Target, a Rieske-like [2Fe-2S] domain-containing protein from Micrococcales: MTWTAVCRLEELQPERGVAALVGEAQVALFRLLDGTVLGIDHTDPFSGANVMARGIVGTKVVEGEEVPVVTSPMYKQVFDLRTGVCLTDGATMPDRGSLRPRPEEEGRHMDSGNETVTLKTWLVRVNGEAVEVKDART

Starting binder, a 117-residue nanobody (VHH): QVQLQESGGGLVQAGGSLRLSCAASGSTFGISSMGWYRQAPGKQRELVAVINSLGTNYADSVKGRFTISRDNAKNTVYLQMDSLRPEDTAVYYCNALQKIDLIRLYWGQGTQVTVSS

The two are predicted to dock like this:
């Protein structure tokens, strides 16, 4: 696995996304207000559209911590920019399996759609004004 | 696909000059900027100069000594390096940014510049 340069840092404006091509993959890159650069897949997993770089960047409080997020422009799902985990409907991170409500409410619970929808994230670094990415998997 | 070919590197005495060239070929539509980066052993790659439709930009360490220029007819960018110092010793890489719908960044293979004291 090697670092691949994908754009110049000057292309990244605070809280604006840029789509870049990495081989056949499309990566959405975001520069946060603190200067951190994060990368996720550009493809929205719910719609299949290549739109995530046009998403709205913000923060969401999850279990008392501010988490950087992006909201997809298609169906408004909210994703954690660091982990790629979908946070839509204010669902709390990982403790989802603890207690279910009444059986009738479980019929409304999207169990078959409750599997965590996760966008692929990329390792990102800045090297000599180049923004570089690396696949987080081997 | 865009291919970048650098030339013009070599060995030069301190105070001397070199001119680097980088020719772009292939599918060159949408190239919005070209530039030069350098990397000395054990160091991070650093920007040297960039040229685009708005003008030029230089690293502070090379201002007044290096000049970037472009020949649009040849799809070629040049780096004139004057008053060379041993600290300028590095591999110099040509770089091109292509912006159509998606950004693609292309790099040359690099050319060695060695400045002897």
């Amino acid at each position: 696995m090697t670092w691949t340069a994908v754009c110049r840092l000057e292309e990244l404006q605070p809280e604006r996304g840029v789509a870049a091509l990495v081989g056949e993959a499309q990566v959405a890159l975001f520069r946060l207000l603190d200067g951190t650069v994060l990368g996720i897949d550009h493809t929205d997993p719910f719609s299949g559209a290549n739109v995530m770089a046009r998403g709205i960047v913000g923060t969401k409080v999850v279990e008392g911590e501010e988490v950087p997020v992006v909201t997809s422009p298609m169906y408004k799902q909210v994703f954690d920019l660091r982990t790629g985990v979908c946070l839509t409907d204010g669902a709390t991170m990982p403790d989802r399996g603890s207690l279910r409500p009444r059986p009738e409410e479980e019929g409304r619970h999207m169990d078959s759609g409750n599997e965590t929808v996760t966008l692929k994230t990329w390792l990102v670094r800045v090297n000599g004004e180049a923004v570089e990415v690396k696949d987080a998997r081997t | 696909q865009v291919q970048l070919q650098e030339s013009g590197g070599g060995l030069v005495q301190a105070g001397g000059s070199l001119r680097l060239s980088c020719a772009a070929s292939g599918s060159t539509f949408g190239i919005s900027s070209m530039g030069w980066y350098r990397q000395a052993p054990g160091k991070q790659r650093e920007l040297v100069a960039v040229i685009n439709s708005l003008g030029t930009n230089y690293a502070d360490s090379v201002k007044g000594r290096f000049t970037i220029s472009r020949d649009n007819a040849k799809n070629t960018v040049y780096l004139q390096m004057d008053s060379l110092r041993p600290e300028d010793t590095a591999v110099y890489y040509c770089n091109a940014l292509q912006k159509i719908d998606l950004i693609r960044l292309y790099w040359g293979q690099g050319t060695q510049v060695t400045v002897s004291s």

The site comprises target strand residues A5 to R8, V18 to L21 and Q26, a helical segment bearing E10 and E11, and a neighbouring patch around E129. Residues are numbered sequentially along each chain, without an antibody numbering scheme. All structures here are computed models, and every binding outcome is a prediction drawn from them.

In the starting design, binder S33 and N95 hydrogen-bond to target R8, and binder K99 forms a salt bridge with target E11. CDR3 residues L97 and L102 to L105 supply most of the packing, while framework L47 rests against target E129. Each candidate is one edit to the binder, made on and compared with the current lead, which is initially the starting design.

The first candidate carries S33E in CDR1, replacing a serine that hydrogen-bonds to target R8. It is predicted to bind much more weakly, and no reliable pose emerges. Although glutamate can pair with arginine, it may be too long for this spot, and it brings negative charge near target E10 and E11.

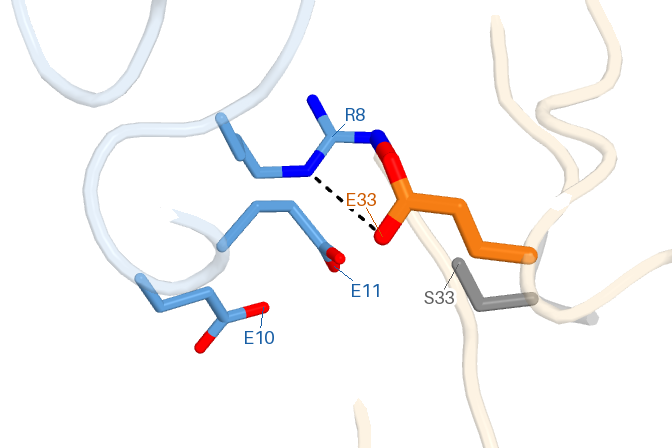
The S33E edit beside target R8, E10 and E11, with the old side chain in gray, the new one in orange and target residues in blue. The close-ups each come from a single predicted structure, whose polar contacts are dashed; only those that persist from model to model count as bonds in the text.

G35K, also in CDR1, replaces a glycine that only grazes target R8. Predicted binding is far weaker, and the model cannot place the binder with confidence. Lysine probably crowds a space that glycine leaves open, while setting a positive charge beside the arginine.

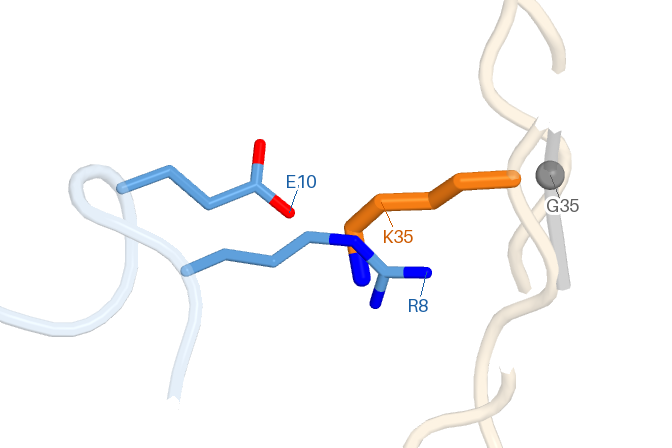
G35K laid onto the earlier design's pose, with target R8 and E10.

In CDR3, N95H exchanges an asparagine that hydrogen-bonds to target R8 for histidine. This candidate is expected to bind much more weakly and has no dependable pose. Histidine can also accept a hydrogen bond, but its ring may not reproduce the geometry of the compact amide.

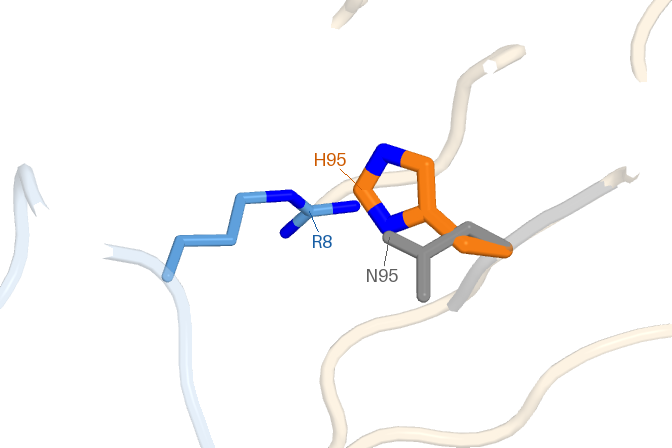
N95H laid onto the earlier design's pose, with target R8.

L105I alters the CDR3 leucine that lies against target A5 and V6. The prediction is weaker binding, with the placement of the binder uncertain. Since the two residues are isomers, shape is the likely cause: isoleucine branches next to the backbone and may sit less well against the target strand.

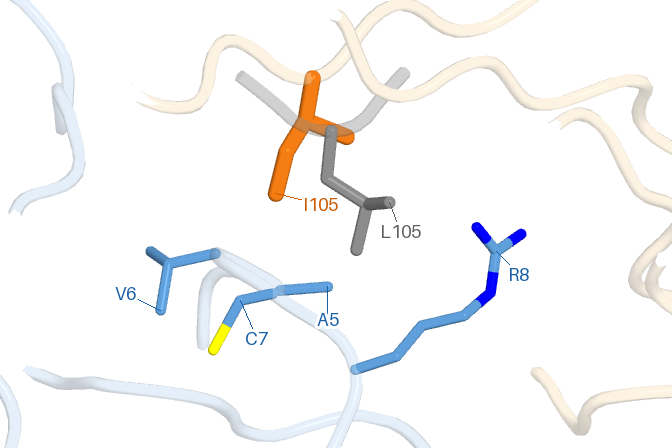
L105I with target A5, V6, C7 and R8.

L97D puts aspartate in place of a CDR3 leucine that packs against target R8 and E11. The candidate is predicted to bind far more weakly, and its pose is unresolved. Leucine presumably covers the hydrocarbon portions of these charged side chains, whereas aspartate gives up that cover and may repel E11.

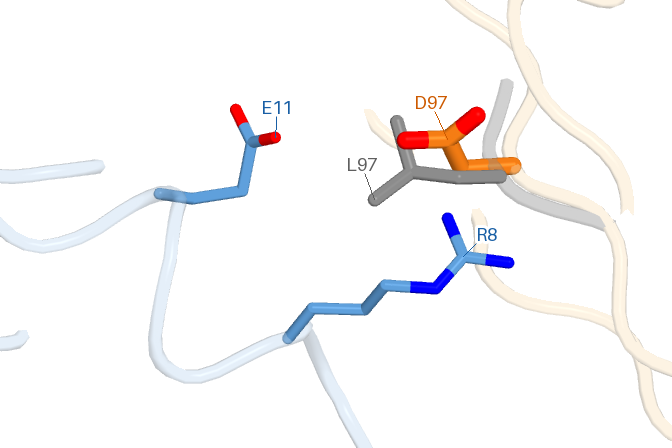
L97D laid onto the earlier design's pose, with target R8 and E11.

A96N changes the adjacent CDR3 alanine, which has only marginal contact with target R8. Computed binding is much weaker, with no trustworthy pose. So slight a contact explains little, but a larger side chain may disturb the base of the loop between binder N95 and L97.

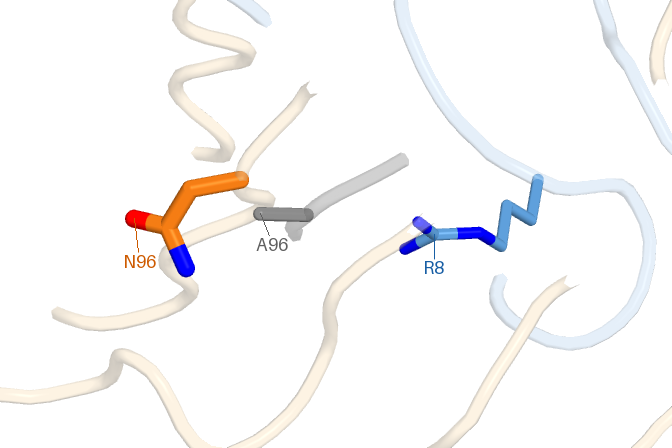
A96N with target R8.

L54R, in CDR2, replaces a leucine with no persistent target contact. This candidate is predicted to bind more tightly and becomes the current lead. The arginine makes no persistent contact either, so the contacts do not explain the gain. Longer-range attraction to the acidic target is one possibility.

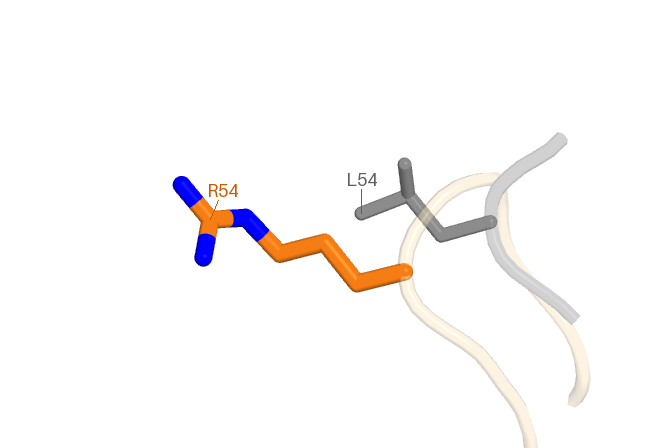
L54R, with no target residue close enough to be drawn.

L105F places an aromatic ring where the binder's leucine meets target A5 and V6. Predicted binding is tighter, and the edit joins R54 in the current lead. F105 keeps both contacts and extends to target C7 and R8, while binder L97 also reaches C7. The broad ring probably covers more of the strand without branching next to the backbone.

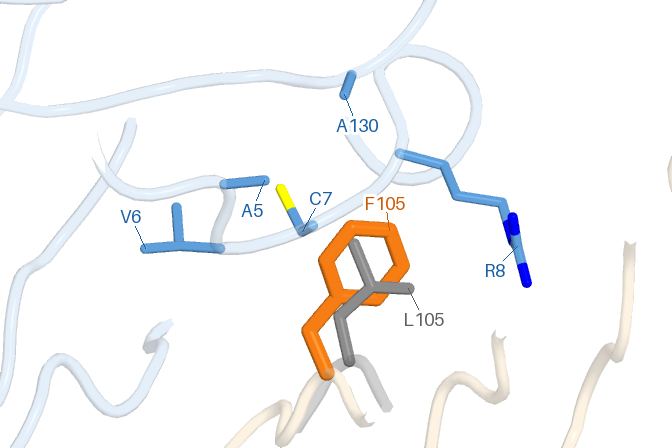
L105F with target A5, V6, C7, R8 and A130.

S33T adds a methyl group to the CDR1 serine that hydrogen-bonds to target R8. The candidate is expected to bind much more weakly, and the model settles on no reliable pose. Threonine retains the hydroxyl, so this result and S33E together suggest that the position has little room for anything larger than serine.

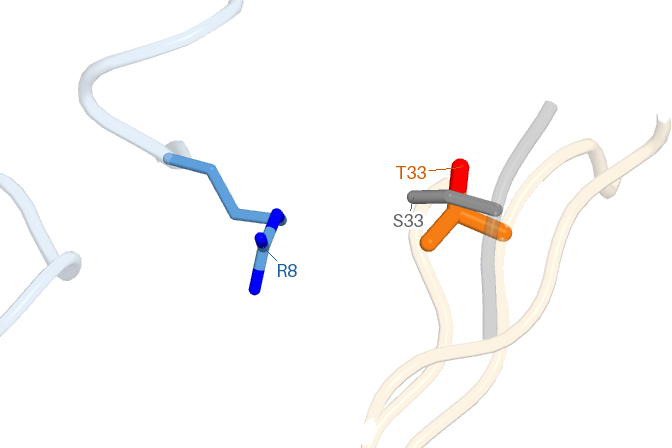
S33T with target R8.

N95Y substitutes tyrosine for the CDR3 asparagine that hydrogen-bonds to target R8. Binding is predicted to be far weaker. Y95 packs against R8 without that hydrogen bond, and R8 also loses its hydrogen bond to binder S33 and its packing with binder L97 and F105. The bulky ring appears to displace the arginine from its other partners.

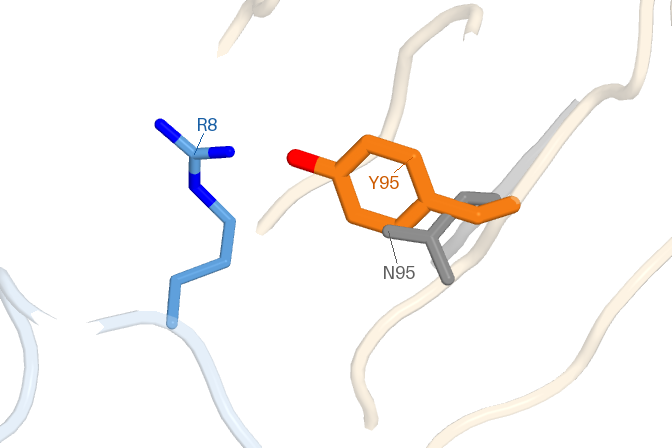
N95Y with target R8.

A96I introduces a branched hydrophobic side chain at the CDR3 alanine that brushes target R8. The candidate is predicted to bind more weakly. I96 still makes only glancing contact with R8, so the contacts offer no explanation. With both asparagine and isoleucine disfavored, the loop may need a small residue here.

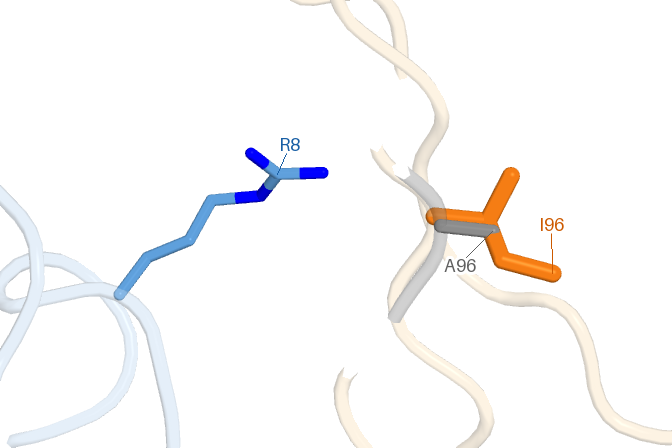
A96I with target R8.

N52R lengthens a CDR2 residue that is in only faint contact with target E10. This candidate is expected to bind more tightly and becomes the current lead, retaining R54 and F105. R52 forms a salt bridge with E10, and binder R54 now does so too. The long, positively charged side chain probably suits this little-used glutamate, and may help bring its neighbour within reach.

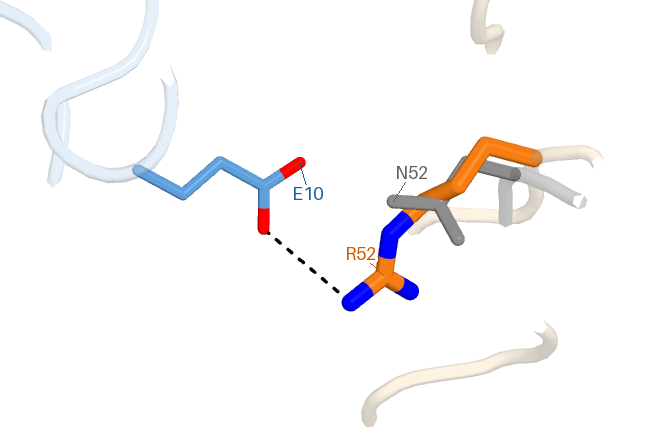
N52R with target E10.

N95D turns the CDR3 amide that hydrogen-bonds to target R8 into a carboxylate of nearly the same size. The prediction is weaker binding. D95 does form a salt bridge with R8, but a hydrogen bond that framework Y37 makes to R8 in the current lead is lost. The charge pair may shift the arginine, or fail to repay the cost of shedding water. Taken with histidine and tyrosine, this points to a need for a side chain that is both compact and neutral.

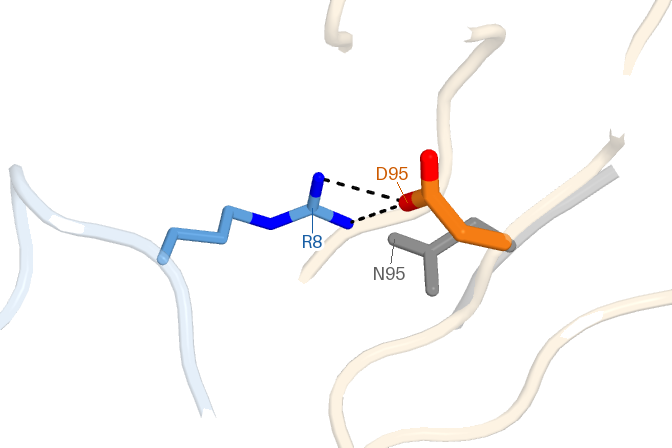
N95D with target R8.

I103F enlarges a CDR3 residue that packs against target C7, E11, V18 and A20 and makes backbone hydrogen bonds with target A19 and L21. The candidate is predicted to bind more weakly. F103 preserves all of these contacts and binder R52 gains packing against target E10, but binder L97 no longer packs against target R8. The ring may overfill a space suited to isoleucine and nudge the adjoining interface.

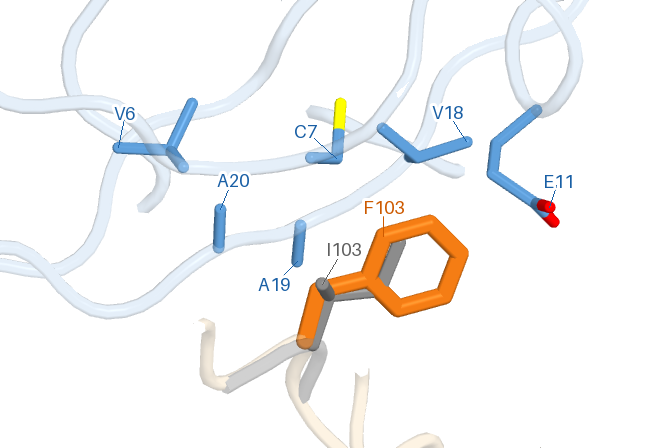
I103F with target V6, C7, E11, V18, A19 and A20.

F105I replaces the CDR3 ring that spans target A5 to R8. Modelled binding is much weaker, and no pose can be assigned with confidence. Isoleucine is thus disfavored against both leucine and phenylalanine, consistent with awkward branching and, here, the loss of the ring's reach.

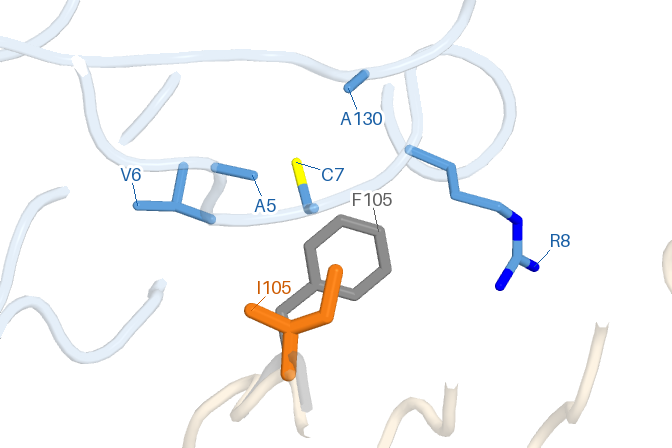
F105I with target A5, V6, C7, R8 and A130.

F105P puts proline in place of the same phenylalanine lying along target A5 to R8. This candidate is predicted to bind far more weakly and lacks a dependable pose. Proline likely offers too little surface to cover the strand, and its constrained backbone may distort the end of CDR3.

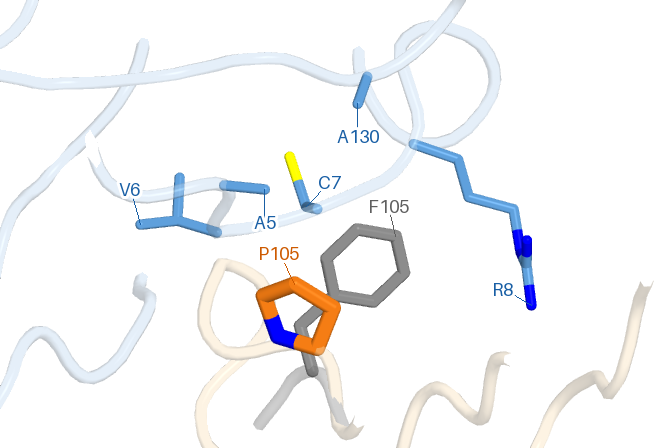
F105P laid onto the earlier design's pose, with target A5, V6, C7, R8 and A130.

The best design overall combines N52R, L54R and L105F: QVQLQESGGGLVQAGGSLRLSCAASGSTFGISSMGWYRQAPGKQRELVAVIRSRGTNYADSVKGRFTISRDNAKNTVYLQMDSLRPEDTAVYYCNALQKIDLIRFYWGQGTQVTVSS

It is predicted to bind much more tightly than the starting design, although its modelled interface is only moderately confident.

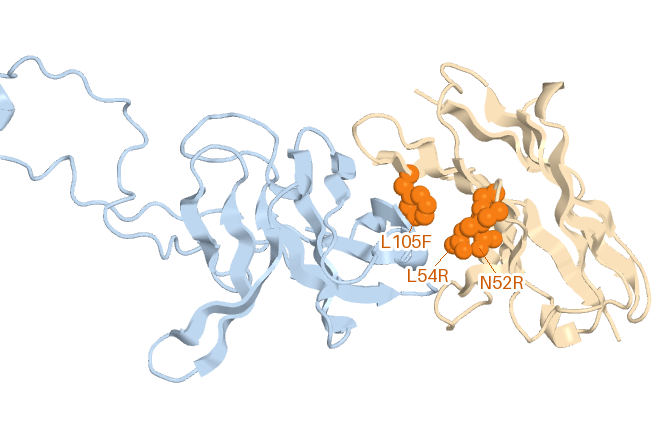
The final complex, with the target in pale blue, the binder in pale orange and side chains that differ from the start as orange spheres.

The predictions favor a binder that surrounds target R8 with neutral hydrogen-bonding groups, here S33, Y37 and N95, and with nonpolar packing from V50, L97 and F105. They favor positive charge opposite the target's glutamates: binder R52 and R54 at E10, and K99 at E11. Framework R45 also pairs with target E132, though neither it nor K99 is tested by an edit.

Along the target strands, the models favor hydrophobic side chains of matching shape. Phenylalanine is the best residue tried at binder position 105, covering target A5 to R8, while isoleucine is preferred to phenylalanine at 103, whose backbone pairs with target A19 and L21. The predictions argue against enlarging binder S33, G35 or A96, placing rings at 95, or using isoleucine or proline at 105. They also disfavor acidic residues at 33, 95 and 97, despite the positive charge of target R8 nearby.